# Side-chain replacements in a minibinder against TsaE

The surface covered by this binder belongs to TsaE, a tRNA threonylcarbamoyladenosine biosynthesis protein from the PVC group of bacteria. It combines exposed hydrophobic side chains, loops with accessible backbone, and several basic residues. The binder is a helical protein of 94 residues.

Target sequence: MSRKTYTVRSVEETWRVAAEVARLLVPGTVIALHGDLGAGKTTFVQGLGFALGLKRPLTSPTFTVCTEHRTASFTLVHMDLYRLSGPDDLLTIGYPEYLETGAVVAVEWPERAGELIPPDALHVRVSLTDDPETRVIAVSCGEGDGP

Starting binder: QDELEEMFARFFERAEGKFHLMKEQMEGYLAQGLEEDDFDFEAIKEHVKSIAASPYMRPFAFSQIDVLKERKPELYEEVFSALSEEDQEKYRNR

The two are predicted to dock like this:
């Protein structure tokens, strides 16, 4: 289990961490984004988009569940599963097909996906601290529950 | 250099058979045209430069550079010129 932790103090620092991750993304990667509401999950995905050449900040697709963002390297698919009833809804929106065609899928609220999050997913956990301006971003690979 | 690259080593091993997907993605992207309103070309150039420097990601980067060389030679020249001399030599010799 490999893990790297960052302390960030601004949206721009969150974007810089996301850019470091973006350079290592390959087709078919699932990114599971963990953290409480407002912790910075969508901000991290915005950073991925900017690093891959998007000019406008993406927004969470909380109601539509899923949005696609074309890039030169792969399609970045952004999913927000907050409102999902269960994993079967992921099958309905075409989650396995995105992976088969080489999309990179960033998933907010991945606990709603159950076993559909693959064992080799990239896990990004964004945590609040006692300092309201500070966040901790932990990046890990594997089954996700590293210390 | 990079604790993240070590973390991703298993990902890179699994990804070796997927060079064609990134090549096909770049081909489709260029076929639809690049609209500067929605894309940051400097960010794309920096991204390709960065992944070309990784021994694990280099085959993906080189596949993208091949598409640029064929389809958008001026863009290819900018991207290739941004690579280090070492990475330029690796591209030439592959």
């Amino acid at each position: 289990m490999s893990r790297k932790t960052y302390t960030v103090r601004s949206v721009e620092e969150t974007w810089r961490v996301a850019a470091e991750v973006a350079r290592l993304l390959v087709p078919g990667t699932v990114i599971a984004l963990h953290g409480d509401l407002g912790a910075g999950k969508t901000t991290f995905v915005q950073g991925l988009g900017f690093a891959l050449g998007l000019k406008r900040p993406l927004t969470s697709p909380t109601f539509t569940v899923c949005t696609e963002h074309r890039t030169a390297s792969f399609t970045l698919v952004h999913m927000d599963l907050y409102r999902l009833s269960g994993p079967d809804d992921l099958l309905t929106i075409g989650y396995p097909e995105y992976l088969e065609t080489g999309a990179v899928v960033a998933v907010e609220w991945p606990e709603r996906a159950g076993e559909l999050i693959p064992p080799d997913a990239l896990h990004v956990r964004v945590s609040l601290t006692d300092d309201p301006e500070t966040r901790v971003i932990a990046v890990s690979c594997g089954e996700g529950d590293g210390p | 250099q990079d604790e993240l690259e070590e973390m991703f080593a298993r990902f890179f091993e699994r990804a070796e058979g997927k060079f064609h997907l990134m090549k096909e993605q770049m081909e489709g992207y260029l076929a639809q045209g690049l609209e500067e309103d929605d894309f940051d070309f400097e960010a794309i150039k920096e991204h390709v430069k960065s992944i070309a420097a990784s021994p694990y990601m280099r085959p993906f980067a080189f596949s993208q550079i091949d598409v640029l060389k064929e389809r958008k030679p001026e863009l290819y020249e900018e991207v290739f010129s941004a690579l280090s001399e070492e990475d330029q030599e690796k591209y030439r010799n592959r």

In the starting model, the binder's first helix lies across target Leu24, Val26 and the strand ending at Cys141. Its second helix runs from target Pro27 to the Arg70–Phe74 segment, and the loop that follows meets target Gly53–Arg56. All structures and effects described here are computed predictions, with no experimental test behind them.

Each mutant is compared with the parent, the best design up to that point.

## 1. Y29N

Y29N, in the binder's second helix, raises computed binding. Tyr29 rests against target Thr71 and Ala72 without hydrogen bonding to them. Asn29 bonds to the backbone of both and to target Arg70, and also contacts Ser73 and Phe74. A short amide that can donate and accept hydrogen bonds seems to suit this loop better than a bulky ring. The mutant becomes the parent.

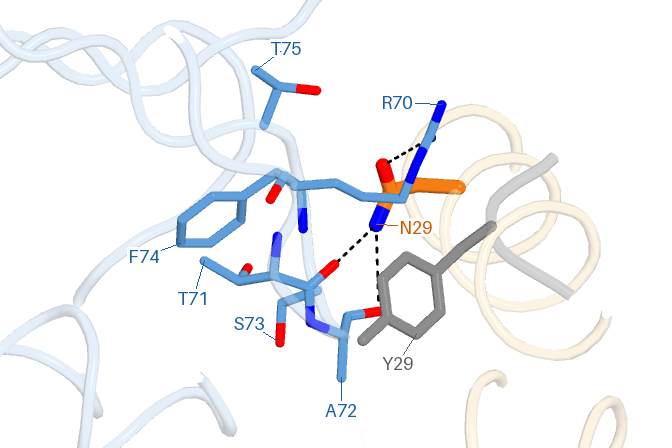
Y29N beside target Arg70–Thr75, with the old binder overlaid on the new pose, the old side chain gray, the new one orange and target residues blue. Each close-up shows one of several predicted models, with close polar atoms joined by dashes; the description keeps to bonds found in a majority of the models.

## 2. F39L and A43L

Together, F39L in the binder's central loop and A43L in its third helix are predicted to be beneficial. Leu39 keeps the phenylalanine's contacts with target Thr71 and Ala72 but gives up Arg70. Leu43 settles against target Phe50 and Gly53, which alanine only grazes, and binder Asp37 gains a salt bridge and a backbone hydrogen bond to target Lys55. Better filling of this region may explain the gain, though neither replacement can be credited alone. Both are carried forward.

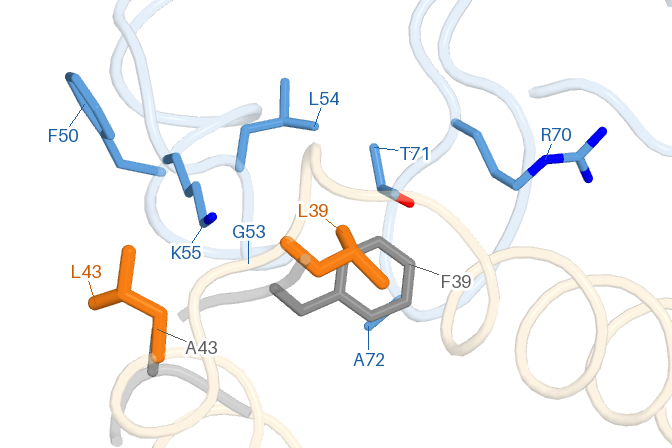
F39L and A43L with target Phe50, Gly53–Lys55 and Arg70–Ala72.

## 3. F11I

Computed binding goes up with F11I, in the first helix. Phe11 touches target Asp120 and Cys141, whereas Ile11 touches only the cysteine. Nearby, binder Phe8 gains a contact with target Leu25. The smaller side chain may let the helix seat more comfortably, although the contacts do not establish this. Ile11 joins the parent.

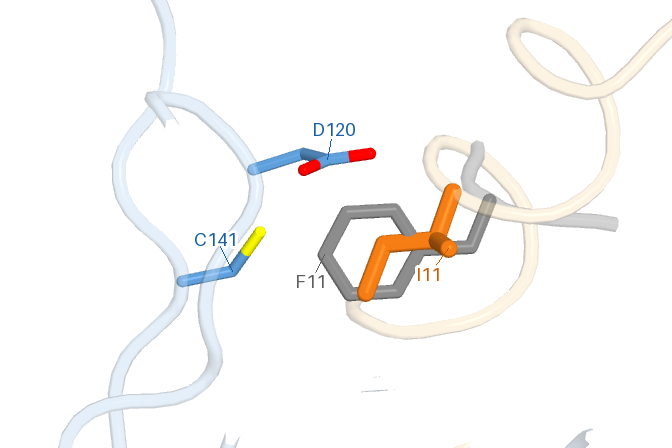
F11I with target Asp120 and Cys141.

## 4. F8H

F8H, also in the first helix, is predicted to be neutral. Phe8 lies among target Leu24, Leu25 and Leu122. Histidine retains only Leu24 of these, but adds a hydrogen bond to the backbone of target Arg23. The polar contact plausibly offsets the lost hydrophobic burial. The parent keeps Phe8.

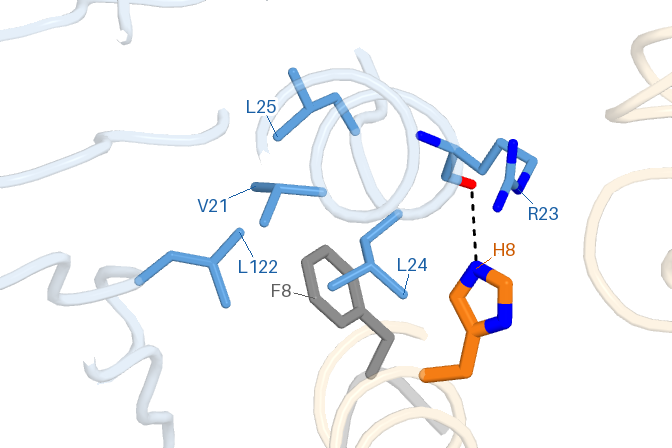
F8H with target Val21, Arg23–Leu25 and Leu122.

## 5. M26N and G33D

With M26N and G33D, both in the second-helix region, computed binding falls sharply. In the parent, Met26 leans on target Pro27 and Ser73, and Gly33 sits at the margin of target Arg70. The mutant cannot be placed reliably on the target, so its contacts are unknown. Losing methionine's nonpolar reach could be responsible, as could adding a side chain where glycine has none. Neither replacement is kept.

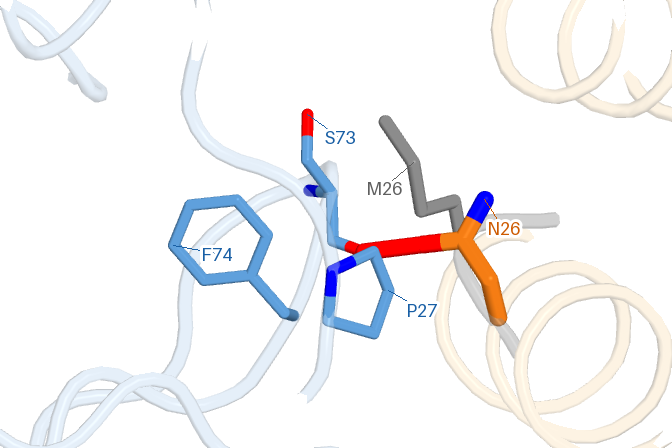
M26N with target Pro27, Ser73 and Phe74.

## 6. F12Y

F12Y leaves computed binding essentially unchanged. The ring at this first-helix position stays against target Val26, and the tyrosine adds a hydrogen bond to the backbone of target Leu24. That bond may only repay the cost of taking the hydroxyl out of water. Phe12 stays in the parent.

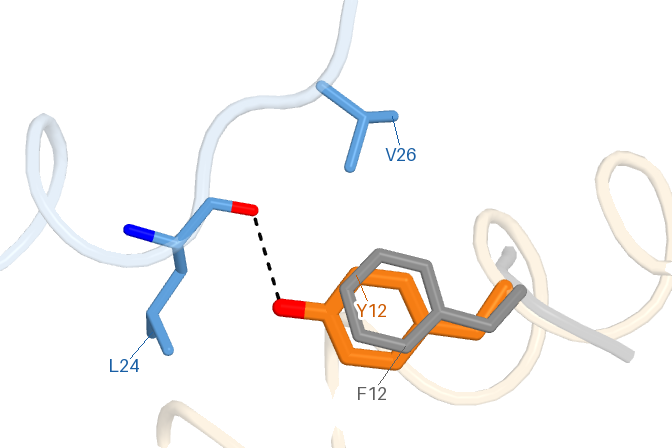
F12Y with target Leu24 and Val26.

## 7. H47L

H47L, in the third helix, is predicted to be strongly deleterious. His47 contacts target Leu52 while hydrogen bonding to the Ala51 backbone and to Ser73, linking separate stretches of the target. Leucine touches Leu52 and Ala72 but can form neither bond. The site appears to need correctly placed polar atoms, and the replacement is dropped.

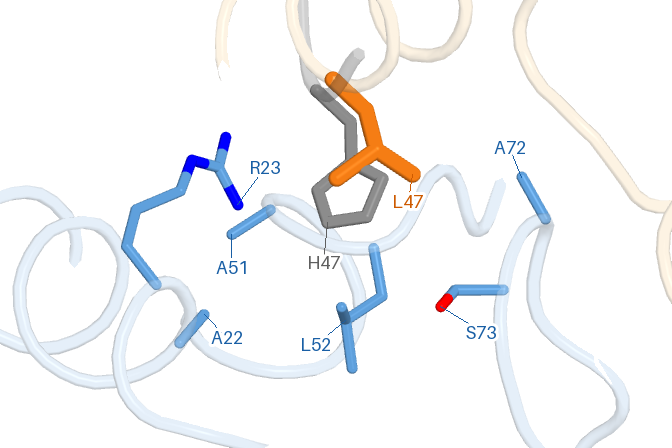
H47L with target Ala51, Leu52, Ala72 and Ser73.

## 8. H47Y and M57F

Combining H47Y with M57F, in the fourth helix, lowers computed binding greatly. Tyr47 preserves the hydrogen bond to target Ser73 but loses the one to the Ala51 backbone. Phe57 keeps methionine's contacts with target Arg23, Leu24 and Val26, and adds Leu25. Both tyrosine and leucine at 47 miss the Ala51 bond, which suggests that it matters, but the rigid ring at 57 may contribute too. The parent is unchanged.

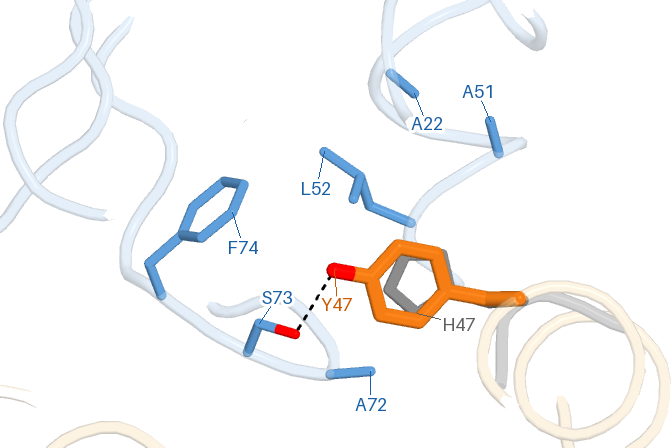
H47Y with target Ala51, Leu52 and Ala72–Phe74.

## 9. M7G and F60V

A large drop in computed binding follows M7G and F60V, in the first and fourth helices. Met7 spans target Ser2, Arg3 and Val139–Cys141, while glycine scarcely reaches Ser2 and Cys141. Val60 loses phenylalanine's contact with target Val26 and only brushes Ser73. Both replacements remove nonpolar surface, and glycine may also destabilize the helix, but their shares cannot be separated. Both are discarded.

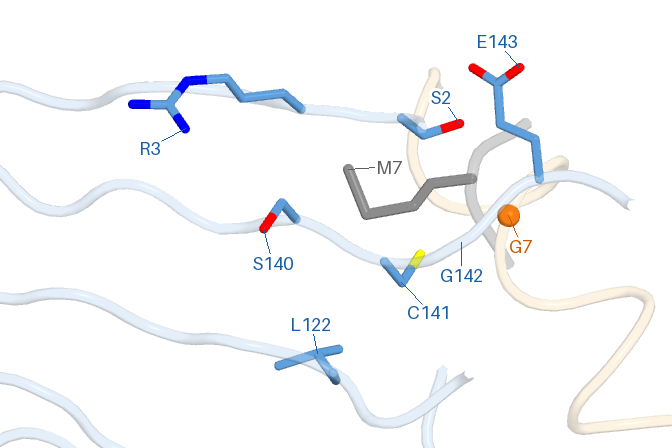
M7G with target Ser2, Arg3, Leu122 and Ser140–Glu143.

## 10. Q25W and E36Y

The pair Q25W and E36Y is predicted to be highly deleterious. In the second helix, Trp25 keeps glutamine's contact with target Pro27 and extends to Glu100–Gly102. In the loop, Tyr36 still touches target Arg70 but cannot make glutamate's salt bridge, and binder Asn29 loses its hydrogen bond to the same arginine. Disrupted pairing around Arg70 may outweigh the added surface, though the tryptophan could itself fit poorly. The parent stands.

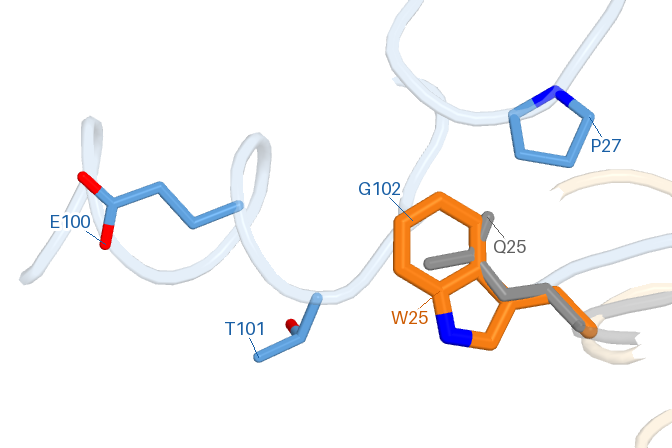
Q25W with target Pro27 and Glu100–Gly102.

## 11. D38N

D38N makes no appreciable difference to computed binding. Both aspartate and asparagine at this loop position form a backbone-to-backbone hydrogen bond with target Lys55. That interaction does not use the side chain, which probably explains why the charge is dispensable. Asp38 is retained.

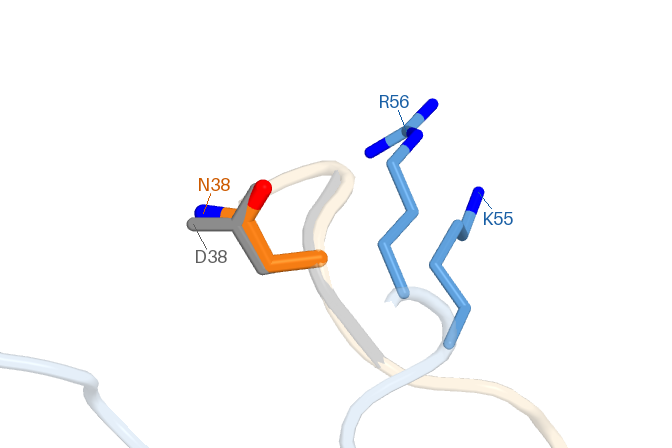
D38N with target Lys55 and Arg56.

## 12. M22H

The predicted effect of M22H, in the second helix, is neutral. Histidine covers target Val26 and Pro27 as methionine does, and adds a hydrogen bond to the Pro27 backbone. Binder Phe60, meanwhile, loses contact with target Val26. These gains and losses may cancel, and the parent keeps Met22.

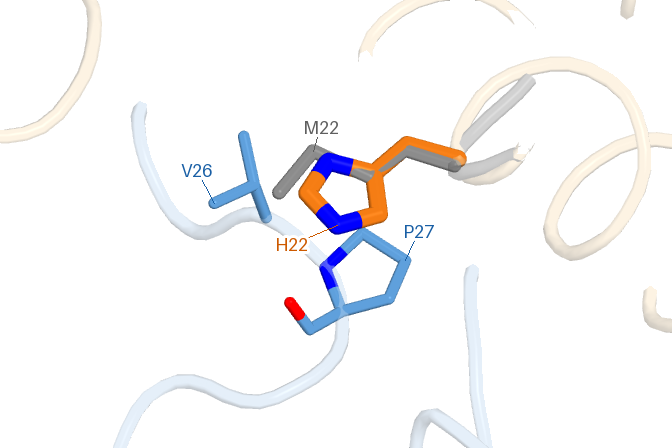
M22H with target Val26 and Pro27.

## 13. L39N

Computed binding goes down steeply with L39N. In the current parent, Leu39 nestles among target Leu54, Thr71 and Ala72. With asparagine there, the model finds no dependable arrangement of the complex. The side chains are similar in size, so the likely problem is a polar amide at a site that has accommodated hydrophobic leucine and phenylalanine. Leu39 remains.

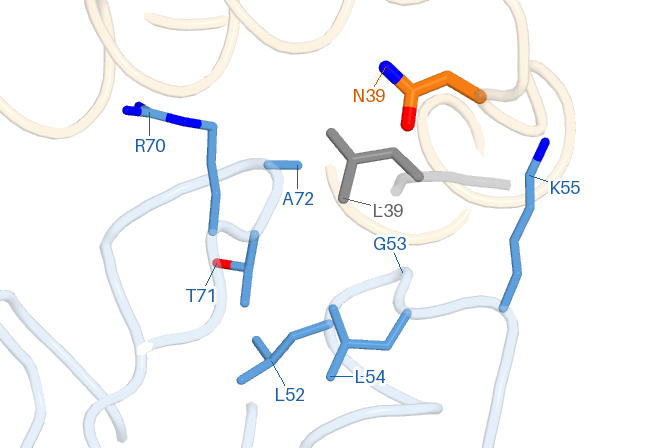
L39N with target Leu52–Lys55 and Arg70–Ala72.

## 14. F12M and F60L

F12M and F60L together are predicted to be deleterious. Both parental rings press against target Val26, from the first and fourth helices, whereas Met12 and Leu60 make only glancing contact. Since the replacements are still hydrophobic, ring size and shape appear to matter, at one position or both. The mutant is set aside.

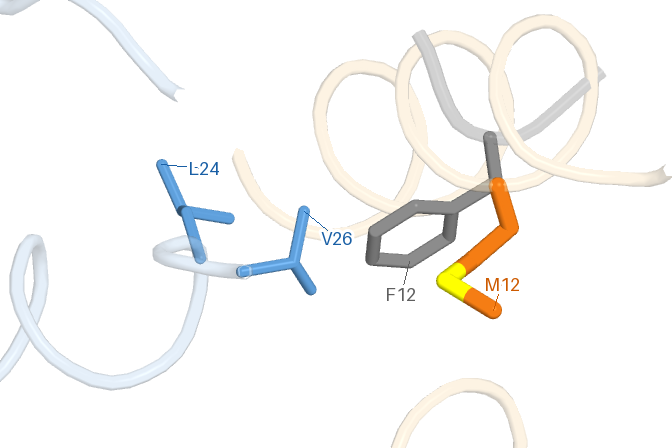
F12M with target Leu24 and Val26.

## 15. L30Y and D37Y

Introducing L30Y in the second helix and D37Y in the loop reduces computed binding severely. Leu30 sits against target Ala72, which Tyr30 hardly reaches. Asp37 holds target Lys55 through a salt bridge and a backbone hydrogen bond, while Tyr37 loses both and lies against target Arg70. A new salt bridge from binder Asp38 to target Arg56 apparently fails to compensate. Either tyrosine could drive the loss, and neither is kept.

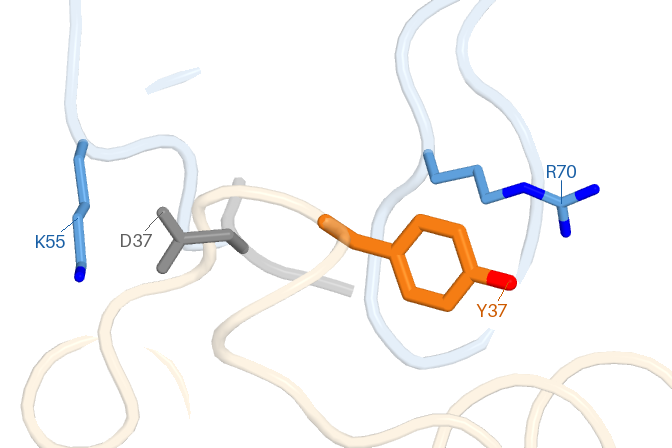
D37Y with target Lys55 and Arg70.

## 16. M57W

M57W is predicted to be strongly deleterious. Met57 fits against target Arg23, Leu24 and Val26. Tryptophan keeps Val26 and hydrogen bonds to the Arg23 backbone, but loses Leu24. Binder Glu5 also loses its salt bridge to target Arg23, though this happens in the neutral F8H mutant too and is unlikely to be the whole explanation. A rigid ring may fit less well than flexible methionine, which is consistent with the M57F-containing mutant. The parent keeps Met57.

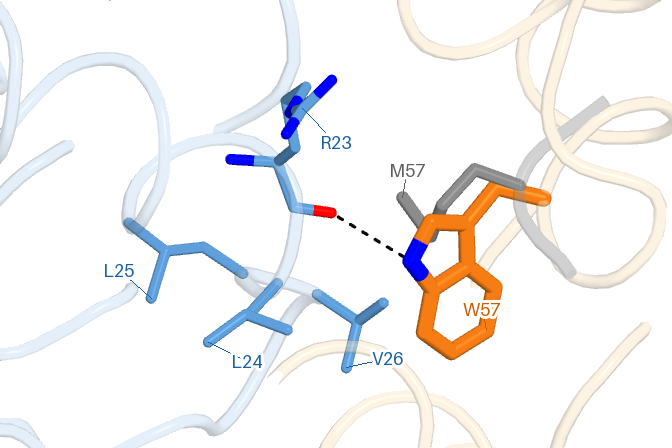
M57W with target Arg23–Val26.

## The best design

The best design is mutant 3, which carries F11I, Y29N, F39L and A43L. Its computed binding is far above that of the starting binder, and its interface is modelled with confidence.

Final binder: QDELEEMFARIFERAEGKFHLMKEQMEGNLAQGLEEDDLDFELIKEHVKSIAASPYMRPFAFSQIDVLKERKPELYEEVFSALSEEDQEKYRNR

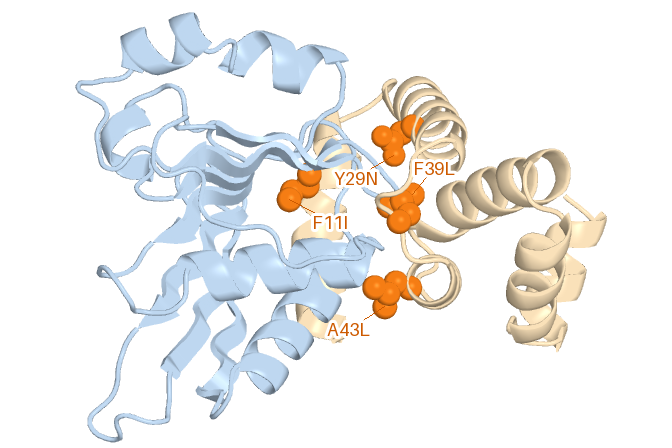
The whole final complex, with the target pale blue, the binder pale orange and side chains that differ from the start as orange spheres.

## What this target wants from a binder

At the target's Arg70–Phe74 segment and neighboring Ala51, the predictions favor compact hydrogen-bonding side chains: binder Asn29 and His47. Close by, they favor hydrophobic Leu39 between target Leu54 and Ala72, and Leu43 against target Phe50, although Leu43 is only assessed as part of a pair.

Around target Leu24, Val26 and Cys141, the predictions favor nonpolar side chains of suitable shape, with isoleucine over phenylalanine at binder position 11 and methionine over tryptophan at 57. Paired replacements give less certain support for keeping binder Met7, Met26, Leu30, the rings at 12 and 60, and acidic Glu36 and Asp37 opposite target Arg70 and Lys55.

Binder positions 8 and 22 tolerate histidine, 12 tolerates tyrosine, and 38 tolerates asparagine, all without predicted gain. The clearest things to avoid are a polar amide at 39, a purely hydrophobic side chain at 47 and a bulky ring at 57. Across this surface, an added hydrogen bond or a larger side chain does not by itself raise computed binding, and the predictions favor replacements that fit while preserving the surrounding contacts.